# Antibody swaps against a bacterial SMI1/KNR4 family protein

The target is an SMI1/KNR4 family protein from bacteria.

Target sequence: MPFNLSEEQLAHAEKEIGLKLPHEYREAMKLDNGGEASIEEDDWEFYPIKDASDRKRLSRTCNHIISETKSCGGFGNFPENALAIASNGLGDQMVFIKESGRFLDEIFLWLHETGELHKLADSFSKIEKL

Starting Fv, numbered sequentially along each chain: VH: QVQLQESGPGLVKPSETLSLTCTVSGFSVSSHAWHWVRQAPGKGLEWLGVIARSGTTYYNTPFTSRLTISVDTSKNQFSLKLSSVTAADTAVYYCARHKVSYILHWGQGTLVTVSS VL: EIVLTQSPDFQSVTPKEKVTITCRASQSVGSKLHWYQQKPDQSPKLLIKHAAILLSGIPSRFSGSGSGTDFTLTINSLEAEDAATYYCQQSHFAIATFGQGTKLEIK

The predicted pose of the binder on its target:
Amino acid sequence: MPFNLSEEQLAHAEKEIGLKLPHEYREAMKLDNGGEASIEEDDWEFYPIKDASDRKRLSRTCNHIISETKSCGGFGNFPENALAIASNGLGDQMVFIKESGRFLDEIFLWLHETGELHKLADSFSKIEKL
Amino acid sequence: QVQLQESGPGLVKPSETLSLTCTVSGFSVSSHAWHWVRQAPGKGLEWLGVIARSGTTYYNTPFTSRLTISVDTSKNQFSLKLSSVTAADTAVYYCARHKVSYILHWGQGTLVTVSS
Amino acid sequence: EIVLTQSPDFQSVTPKEKVTITCRASQSVGSKLHWYQQKPDQSPKLLIKHAAILLSGIPSRFSGSGSGTDFTLTINSLEAEDAATYYCQQSHFAIATFGQGTKLEIK
């Protein structure tokens, strides 16, 4: 059963981040807050956006993008200008990169073993969200 | 319906190589990552390693020199080889399917005894 | 190299009681901490993913909480069928790690 995300709750997350999230990503999370993707070599699970509209939704979004991005700071080389939006469960992160006061539309793969960033897609619509 | 079934010898002599195979039904072995986990009698779960869809392997530190995990796509199987075994390697061995961040489907487990 | 330490190792419990099991990680794992139940002579079964998200089909008496390094599994009203060993497992780092386990027995 998919959990939708209200514009109000998404706006709360954007206010806490201090920036608007990329448009295609915003719209995808409003329809299905979380979900999965398979991209060539790996399976990915999207972190949800925090939804505090009721107790059940708050519990289901405990692993939201803001808290998980903060946790990535523990790797030591995670970019300060990155927002983690998905994990492959093996240490690697799918991220948006902030430049010039806005998130780029491109999606990057952060490799935890090397600290390298590799472009994964030109925009979120190129990711087949399951 | 996903099914994982471990198979291999139940008895292995010390210093030899423990070899197990996991046969997968319901999924292609190439579409997921796969774990091996073991449990010595009366003890807890010990993670051995995982092979990612890419073929990249991650092994628990104590096993890095002795452990090999591999995939055989033609037989829809993945396997474990653990070299230079001792009695401490006696355990129930589980194969399991990786679901992104956690382990969702487990085989029934197979007991391997290391004894002369 | 991450270590997960569970407490207690063993607990003898009475049906209907509230049971709390803890898991402490030696390094922060964010919310990437999962709980498994293993009944005697059975394979482990995933109960809770991402610290607090209950899997479909798991009774609502089970709940999880925590983030970072300190995590808790709670059984609000224990039933006899809950006698099992419980394990936490982290997935923040590439090397998956299990806690040593907590065994619950019925008095």

All structures and binding outcomes here come from computation, and none has been measured.

## Histidine in place of VH Ser31

VH Ser31, in CDR-H1, only grazes target Asp43. With histidine there, the mutant is predicted to bind worse, so the starting design remains the incumbent.

The histidine brushes target Asp42, and the pose shifts. The salt bridge to target Asp43 passes from VH Arg53 to VH Arg97, VH Tyr58 leaves target Leu90, and the VL Ser31 backbone loses its hydrogen bond to target Glu68. The cost seems to lie in this wider rearrangement.

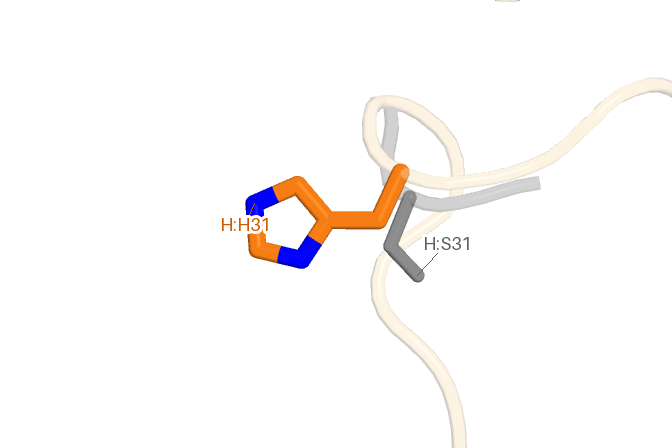
Histidine (orange) in place of VH Ser31 (gray), with no target residue (blue in other close-ups) near enough to draw. Throughout, dashed lines are the polar contacts of just the one model drawn; some don't hold up in repeat predictions, and the text doesn't count them.

## Valine in place of VL Ala52

VL Ala52, in CDR-L2, hydrogen-bonds through its backbone to Ser59 in a target helix. The valine mutant is predicted to bind far worse and is dropped.

No reliable pose emerges. Valine has the same backbone groups, but its branched side chain may prevent the close approach that the bond requires.

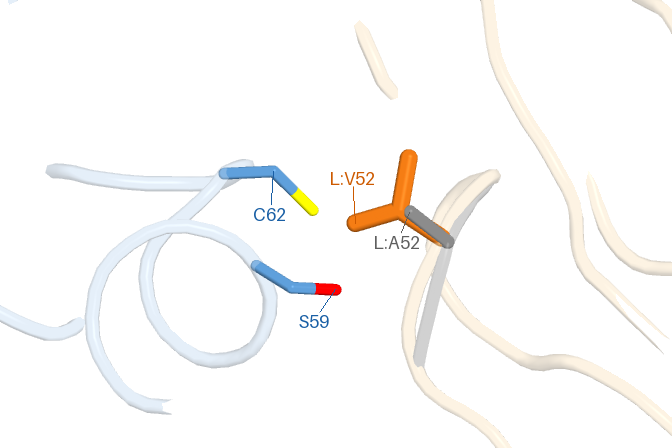
Valine in place of VL Ala52, with target Ser59 and Cys62.

## Phenylalanine in place of VL His92

In CDR-L3, VL His92 rests against target Phe75. Swapping in phenylalanine gives a mutant predicted to bind better, which becomes the incumbent.

The new ring covers target Ser71 and Gly74 as well as Phe75. A larger, less polar ring probably suits this helical surface, where glycine leaves room to lie close. The gain comes despite lost packing between VH Tyr58 and target Leu90, and between VL Lys32 and target Tyr47.

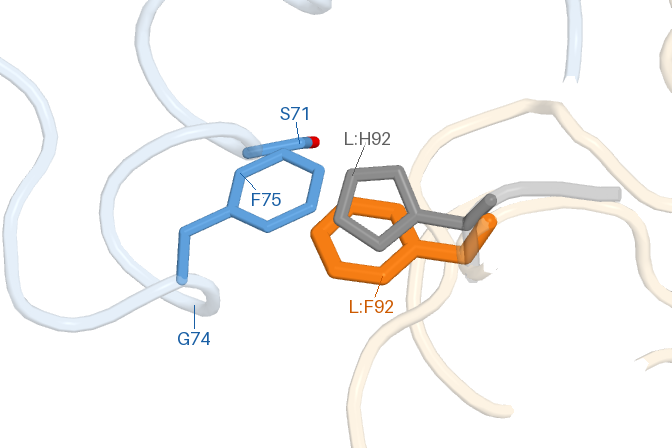
Phenylalanine in place of VL His92, with target Ser71, Gly74 and Phe75.

## Arginine in place of VH Ser101

VH Ser101, in CDR-H3, makes a hydrogen bond to Glu45 on a target strand. With arginine, the design is predicted to bind far worse, and serine stays.

The mutant cannot be placed on the target with confidence. Although arginine complements glutamate in charge, VH Val100, VL Lys49 and VL His50 already gather around target Glu45, so a long side chain may not fit.

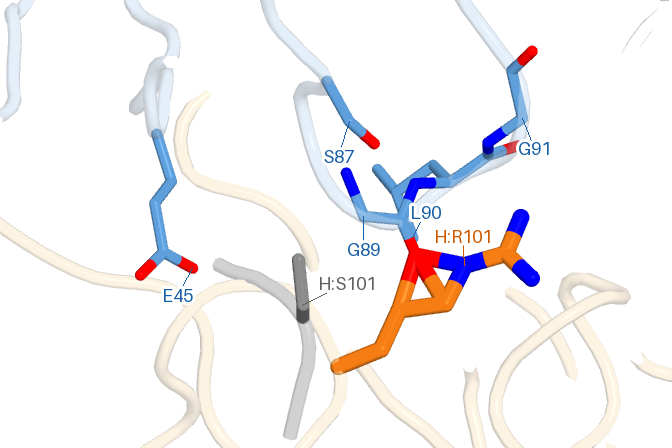
Arginine in place of VH Ser101, with target Glu45, Ser87, Gly89, Leu90 and Gly91.

## Tyrosine in place of VH Lys99

VH Lys99, in CDR-H3, forms a salt bridge with target Glu36. The tyrosine mutant is predicted to bind about as well as the incumbent, which keeps its lysine.

Tyrosine hydrogen-bonds to the same glutamate and lies against it, while VH Val100 loses its packing on target Asn88. The new contacts appear to roughly repay the losses, suggesting that a positive charge is optional here.

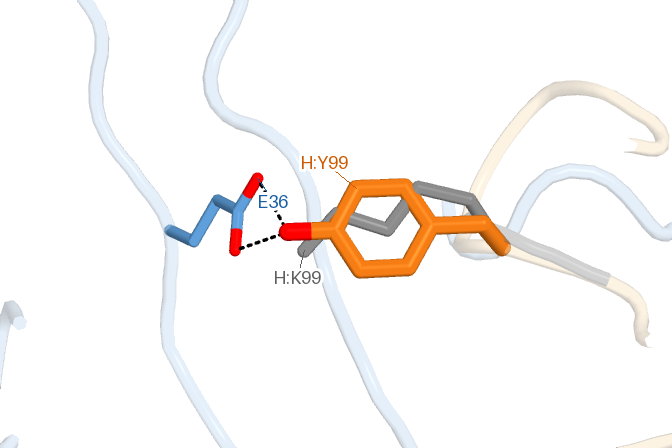
Tyrosine in place of VH Lys99, with target Glu36.

## Asparagine in place of VH His32

This swap puts asparagine in CDR-H1, where VH His32 makes only glancing contact with target Asp43. Predicted binding is essentially unchanged, and the incumbent stands.

Asparagine meets that aspartate just as lightly, so neither side chain seems to contribute much.

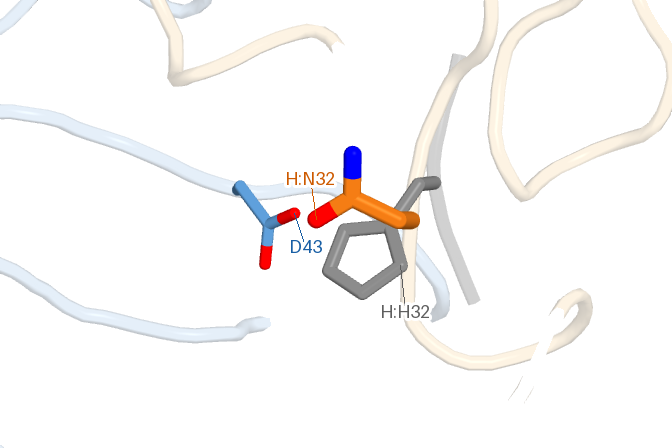
Asparagine in place of VH His32, with target Asp43.

## Aspartate in place of VH Arg53

VH Arg53, in CDR-H2, lies along target Glu41 and Asp42 and forms a salt bridge with Asp43. It also hydrogen-bonds to the target's Ser38 and Glu41 backbone. Given aspartate instead, the design is predicted to bind far worse, so arginine is retained.

There is no dependable pose to inspect. The likely cause is that a short, negative side chain both gives up the arginine's network and faces repulsion from an acidic patch.

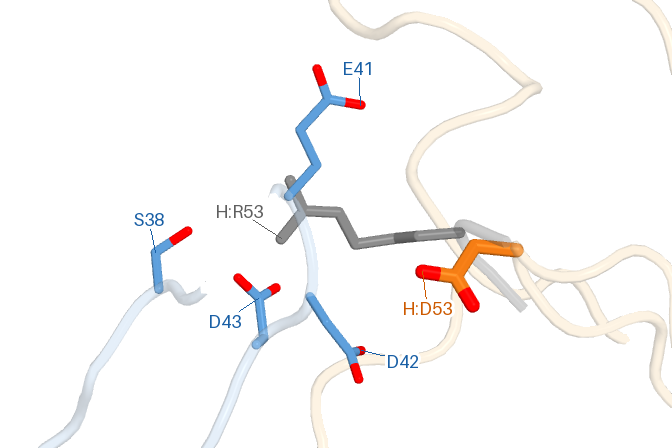
Aspartate in place of VH Arg53, with target Ser38, Glu41, Asp42 and Asp43.

## Glycine in place of VL Ser91

VL Ser91, in CDR-L3, scarcely reaches target Gly89. The glycine mutant is predicted to bind far worse and is set aside.

Its pose is uncertain, and so faint a contact does not explain the loss. Glycine may loosen the loop that presents VL Phe92 and Phe93 to the target.

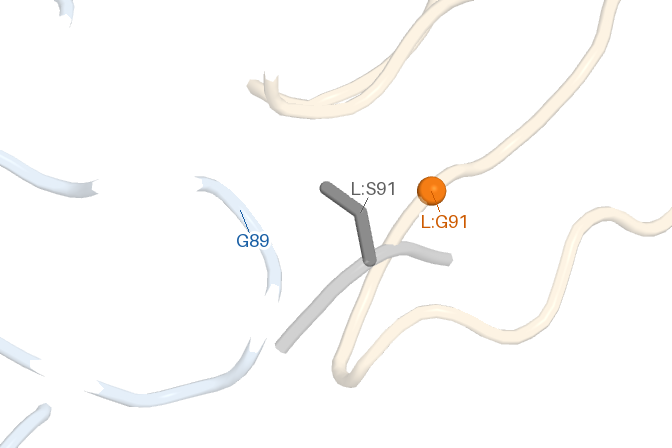
Glycine in place of VL Ser91, with target Gly89.

## Asparagine in place of VL Ser31

In CDR-L1, VL Ser31 hydrogen-bonds to the backbone of target Cys62, sits against target Asn63, and bonds to target Glu68 through both side chain and backbone. Asparagine makes predicted binding far worse, and the incumbent holds.

The modelled complex settles into no trustworthy arrangement. Asparagine is also polar, but its longer amide probably cannot reproduce the geometry of a small hydroxyl in this snug site.

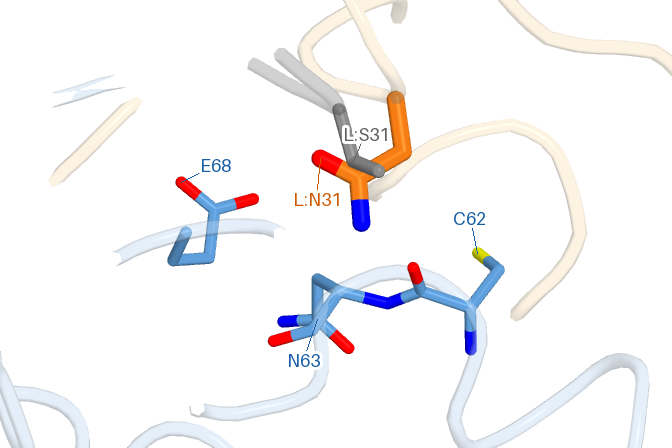
Asparagine in place of VL Ser31, with target Cys62, Asn63 and Glu68.

## Tyrosine in place of VL Ala96

VL Ala96, in CDR-L3, has no consistent contact with the target. With tyrosine, the mutant is predicted to bind better and takes over as incumbent, carrying VL Phe92 along.

The tyrosine hydrogen-bonds to the backbone of Gly89 in a target loop. Its ring apparently spans a gap that alanine cannot, delivering a hydroxyl to the target's main chain.

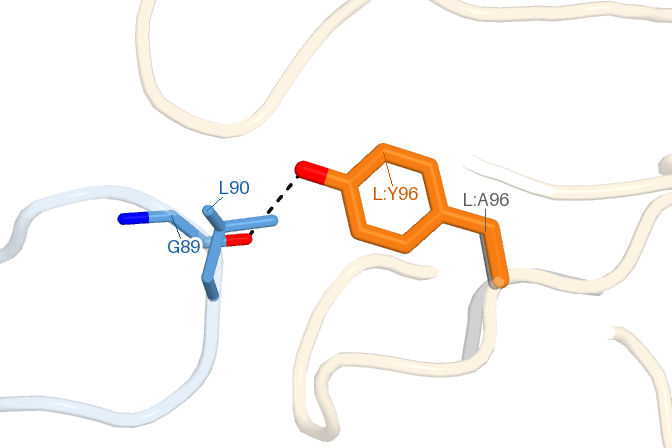
Tyrosine in place of VL Ala96, with target Gly89 and Leu90.

## Histidine in place of VL Phe92

This swap restores the original histidine where VL Phe92 covers target Ser71, Gly74 and Phe75. The mutant is predicted to bind worse, so phenylalanine remains.

Histidine keeps target Ser71 and Phe75 but misses Gly74, and VL Lys32 regains its packing on target Tyr47. Phenylalanine is thus favored with or without VL Tyr96, plausibly for its fuller, less polar cover of the helix.

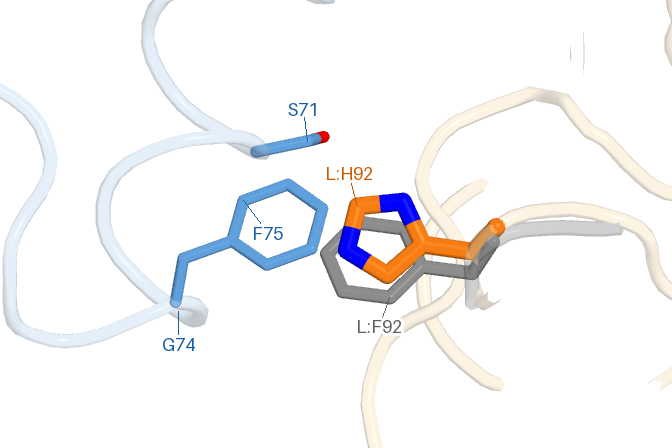
Histidine in place of VL Phe92, with target Ser71, Gly74 and Phe75.

## Phenylalanine in place of VH Tyr102

VH Tyr102, in CDR-H3, just skims target Glu45, and phenylalanine removes only its hydroxyl. The two designs are predicted to bind about equally, leaving the incumbent in place.

The contact stays marginal, which suggests that the hydroxyl does little.

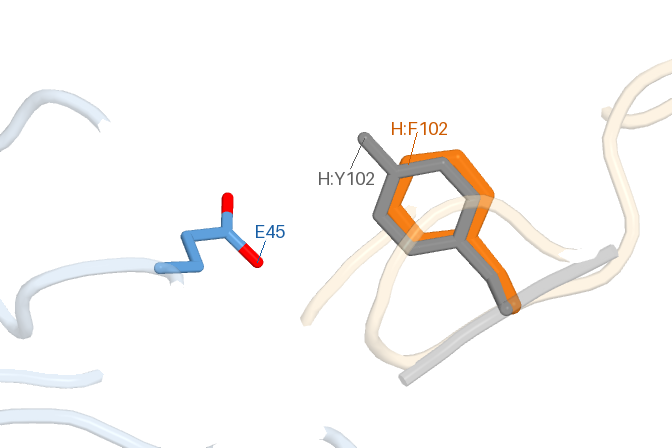
Phenylalanine in place of VH Tyr102, with target Glu45.

## Threonine in place of VH Tyr102

The same tyrosine, with its light touch on target Glu45, now gives way to the smaller threonine. This mutant is predicted to bind better and becomes the incumbent.

Threonine makes no lasting contact with the target, so the contacts do not account for the gain. Since both aromatic residues behave alike, shedding the ring or adding a β-branch may help CDR-H3 settle.

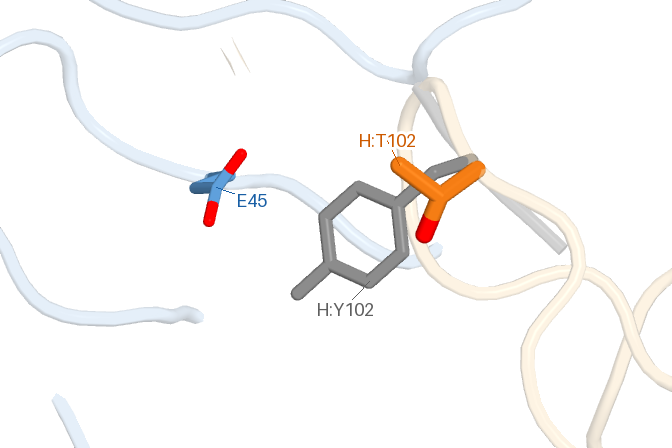
Threonine in place of VH Tyr102, with target Glu45.

## Isoleucine in place of VL Ala94

VL Ala94, in CDR-L3, nestles against target Leu90. With isoleucine, the design is predicted to bind far worse, and alanine is kept.

Isoleucine still meets that leucine, but VH contacts change. VH Arg53 gives up its bonds to target Ser38 and Asp43 for a hydrogen bond to the target's Glu40 backbone and a salt bridge with Asp42. VH Arg97 picks up target Asp43, and VH Tyr58 comes off target His112. The extra bulk seems to nudge the Fv out of its preferred fit.

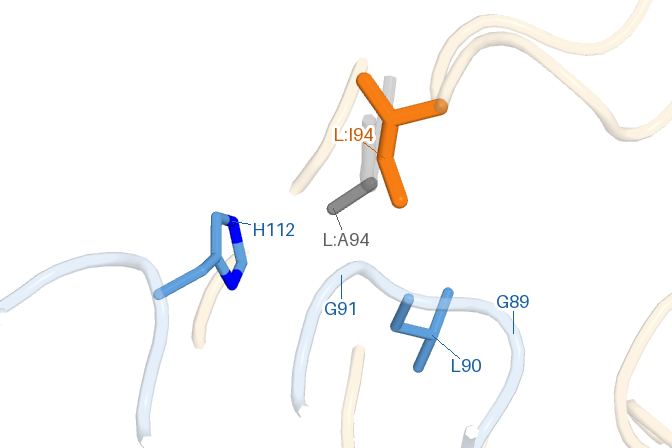
Isoleucine in place of VL Ala94, with target Gly89, Leu90, Gly91 and His112.

## Phenylalanine in place of VL Tyr96

VL Tyr96 hydrogen-bonds to the backbone of target Gly89, and phenylalanine keeps its ring without the hydroxyl. Predicted binding is worse, so tyrosine stays.

The ring now only brushes that glycine, and VH Tyr58 loses its packing against target His112 and Glu113. This supports the idea that tyrosine's advantage depends on its hydrogen bond.

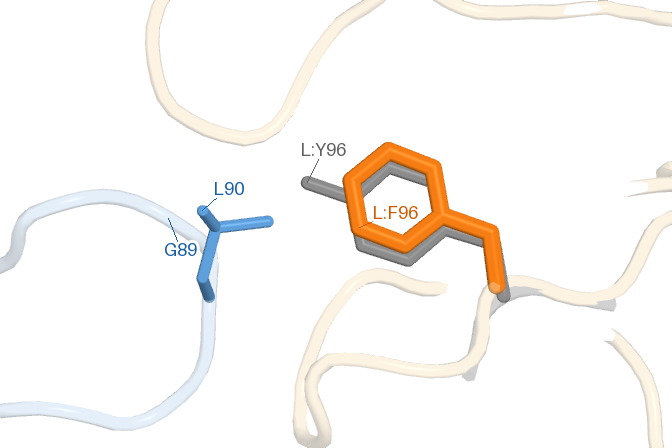
Phenylalanine in place of VL Tyr96, with target Gly89 and Leu90.

## Proline in place of VL Lys32

VL Lys32, in CDR-L1, hydrogen-bonds to target Tyr47 and forms a salt bridge with target Glu68. The proline mutant is predicted to bind worse and is not carried forward.

Proline leans on target Asn63 instead, and VL His50 gains packing on target Glu45. Meanwhile, VH Arg53 loses its hydrogen bond to target Ser38, VL Ala52 its bond to target Ser59, and VL Ile53 its contact with target Cys62. Losing the charged amine probably matters, and proline may also distort the loop.

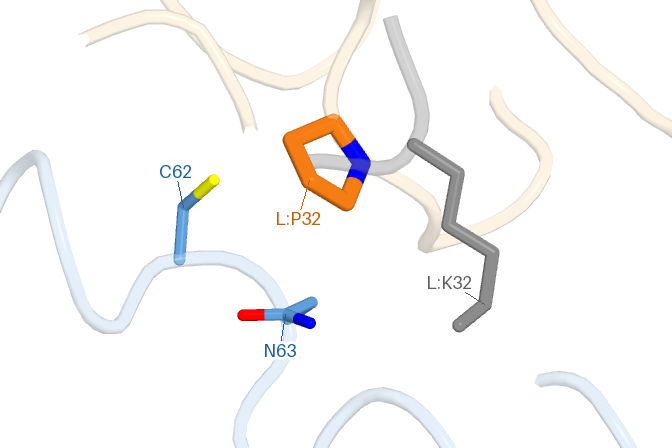
Proline in place of VL Lys32, with target Cys62 and Asn63.

## The final design and what the target wants

The best design carries phenylalanine in place of VL His92, tyrosine in place of VL Ala96 and threonine in place of VH Tyr102. It is predicted to bind far better than the start, and its modelled interface is a confident one.

Final Fv: VH: QVQLQESGPGLVKPSETLSLTCTVSGFSVSSHAWHWVRQAPGKGLEWLGVIARSGTTYYNTPFTSRLTISVDTSKNQFSLKLSSVTAADTAVYYCARHKVSTILHWGQGTLVTVSS VL: EIVLTQSPDFQSVTPKEKVTITCRASQSVGSKLHWYQQKPDQSPKLLIKHAAILLSGIPSRFSGSGSGTDFTLTINSLEAEDAATYYCQQSFFAIYTFGQGTKLEIK

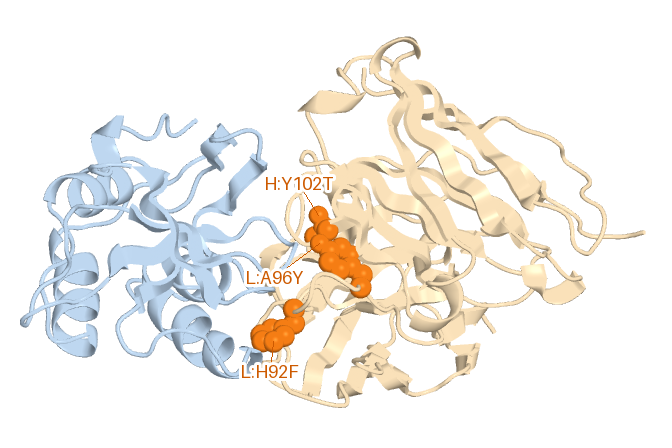
The final complex, with the target pale blue, the binder pale orange and the side chains that differ from the start as orange spheres.

The predictions favor positive charges and hydrogen-bond donors opposite the target's acidic residues. VH Arg53 serves the target's Glu41 to Asp43 stretch, VL Ser31 and Lys32 meet target Glu68, and VL Lys49 and His50 meet target Glu45. Opposite target Glu36, either lysine or tyrosine works at VH position 99.

They also favor a nonpolar ring at VL position 92, beside VL Phe93 on the target helix bearing Phe75, and a hydroxyl-tipped ring at VL position 96 to reach target Gly89. At VH position 102, threonine is preferred to either ring tried. VH Tyr58, His98 and Val100 and VL Ile53 supply further packing in the model, though no swap tests them.

The predictions argue against added bulk at VL Ser31, Ala52 and Ala94 or at VH Ser31 and Ser101, even where the new chemistry looks complementary. They likewise disfavor a negative charge at VH position 53, glycine at VL position 91 and proline at VL position 32.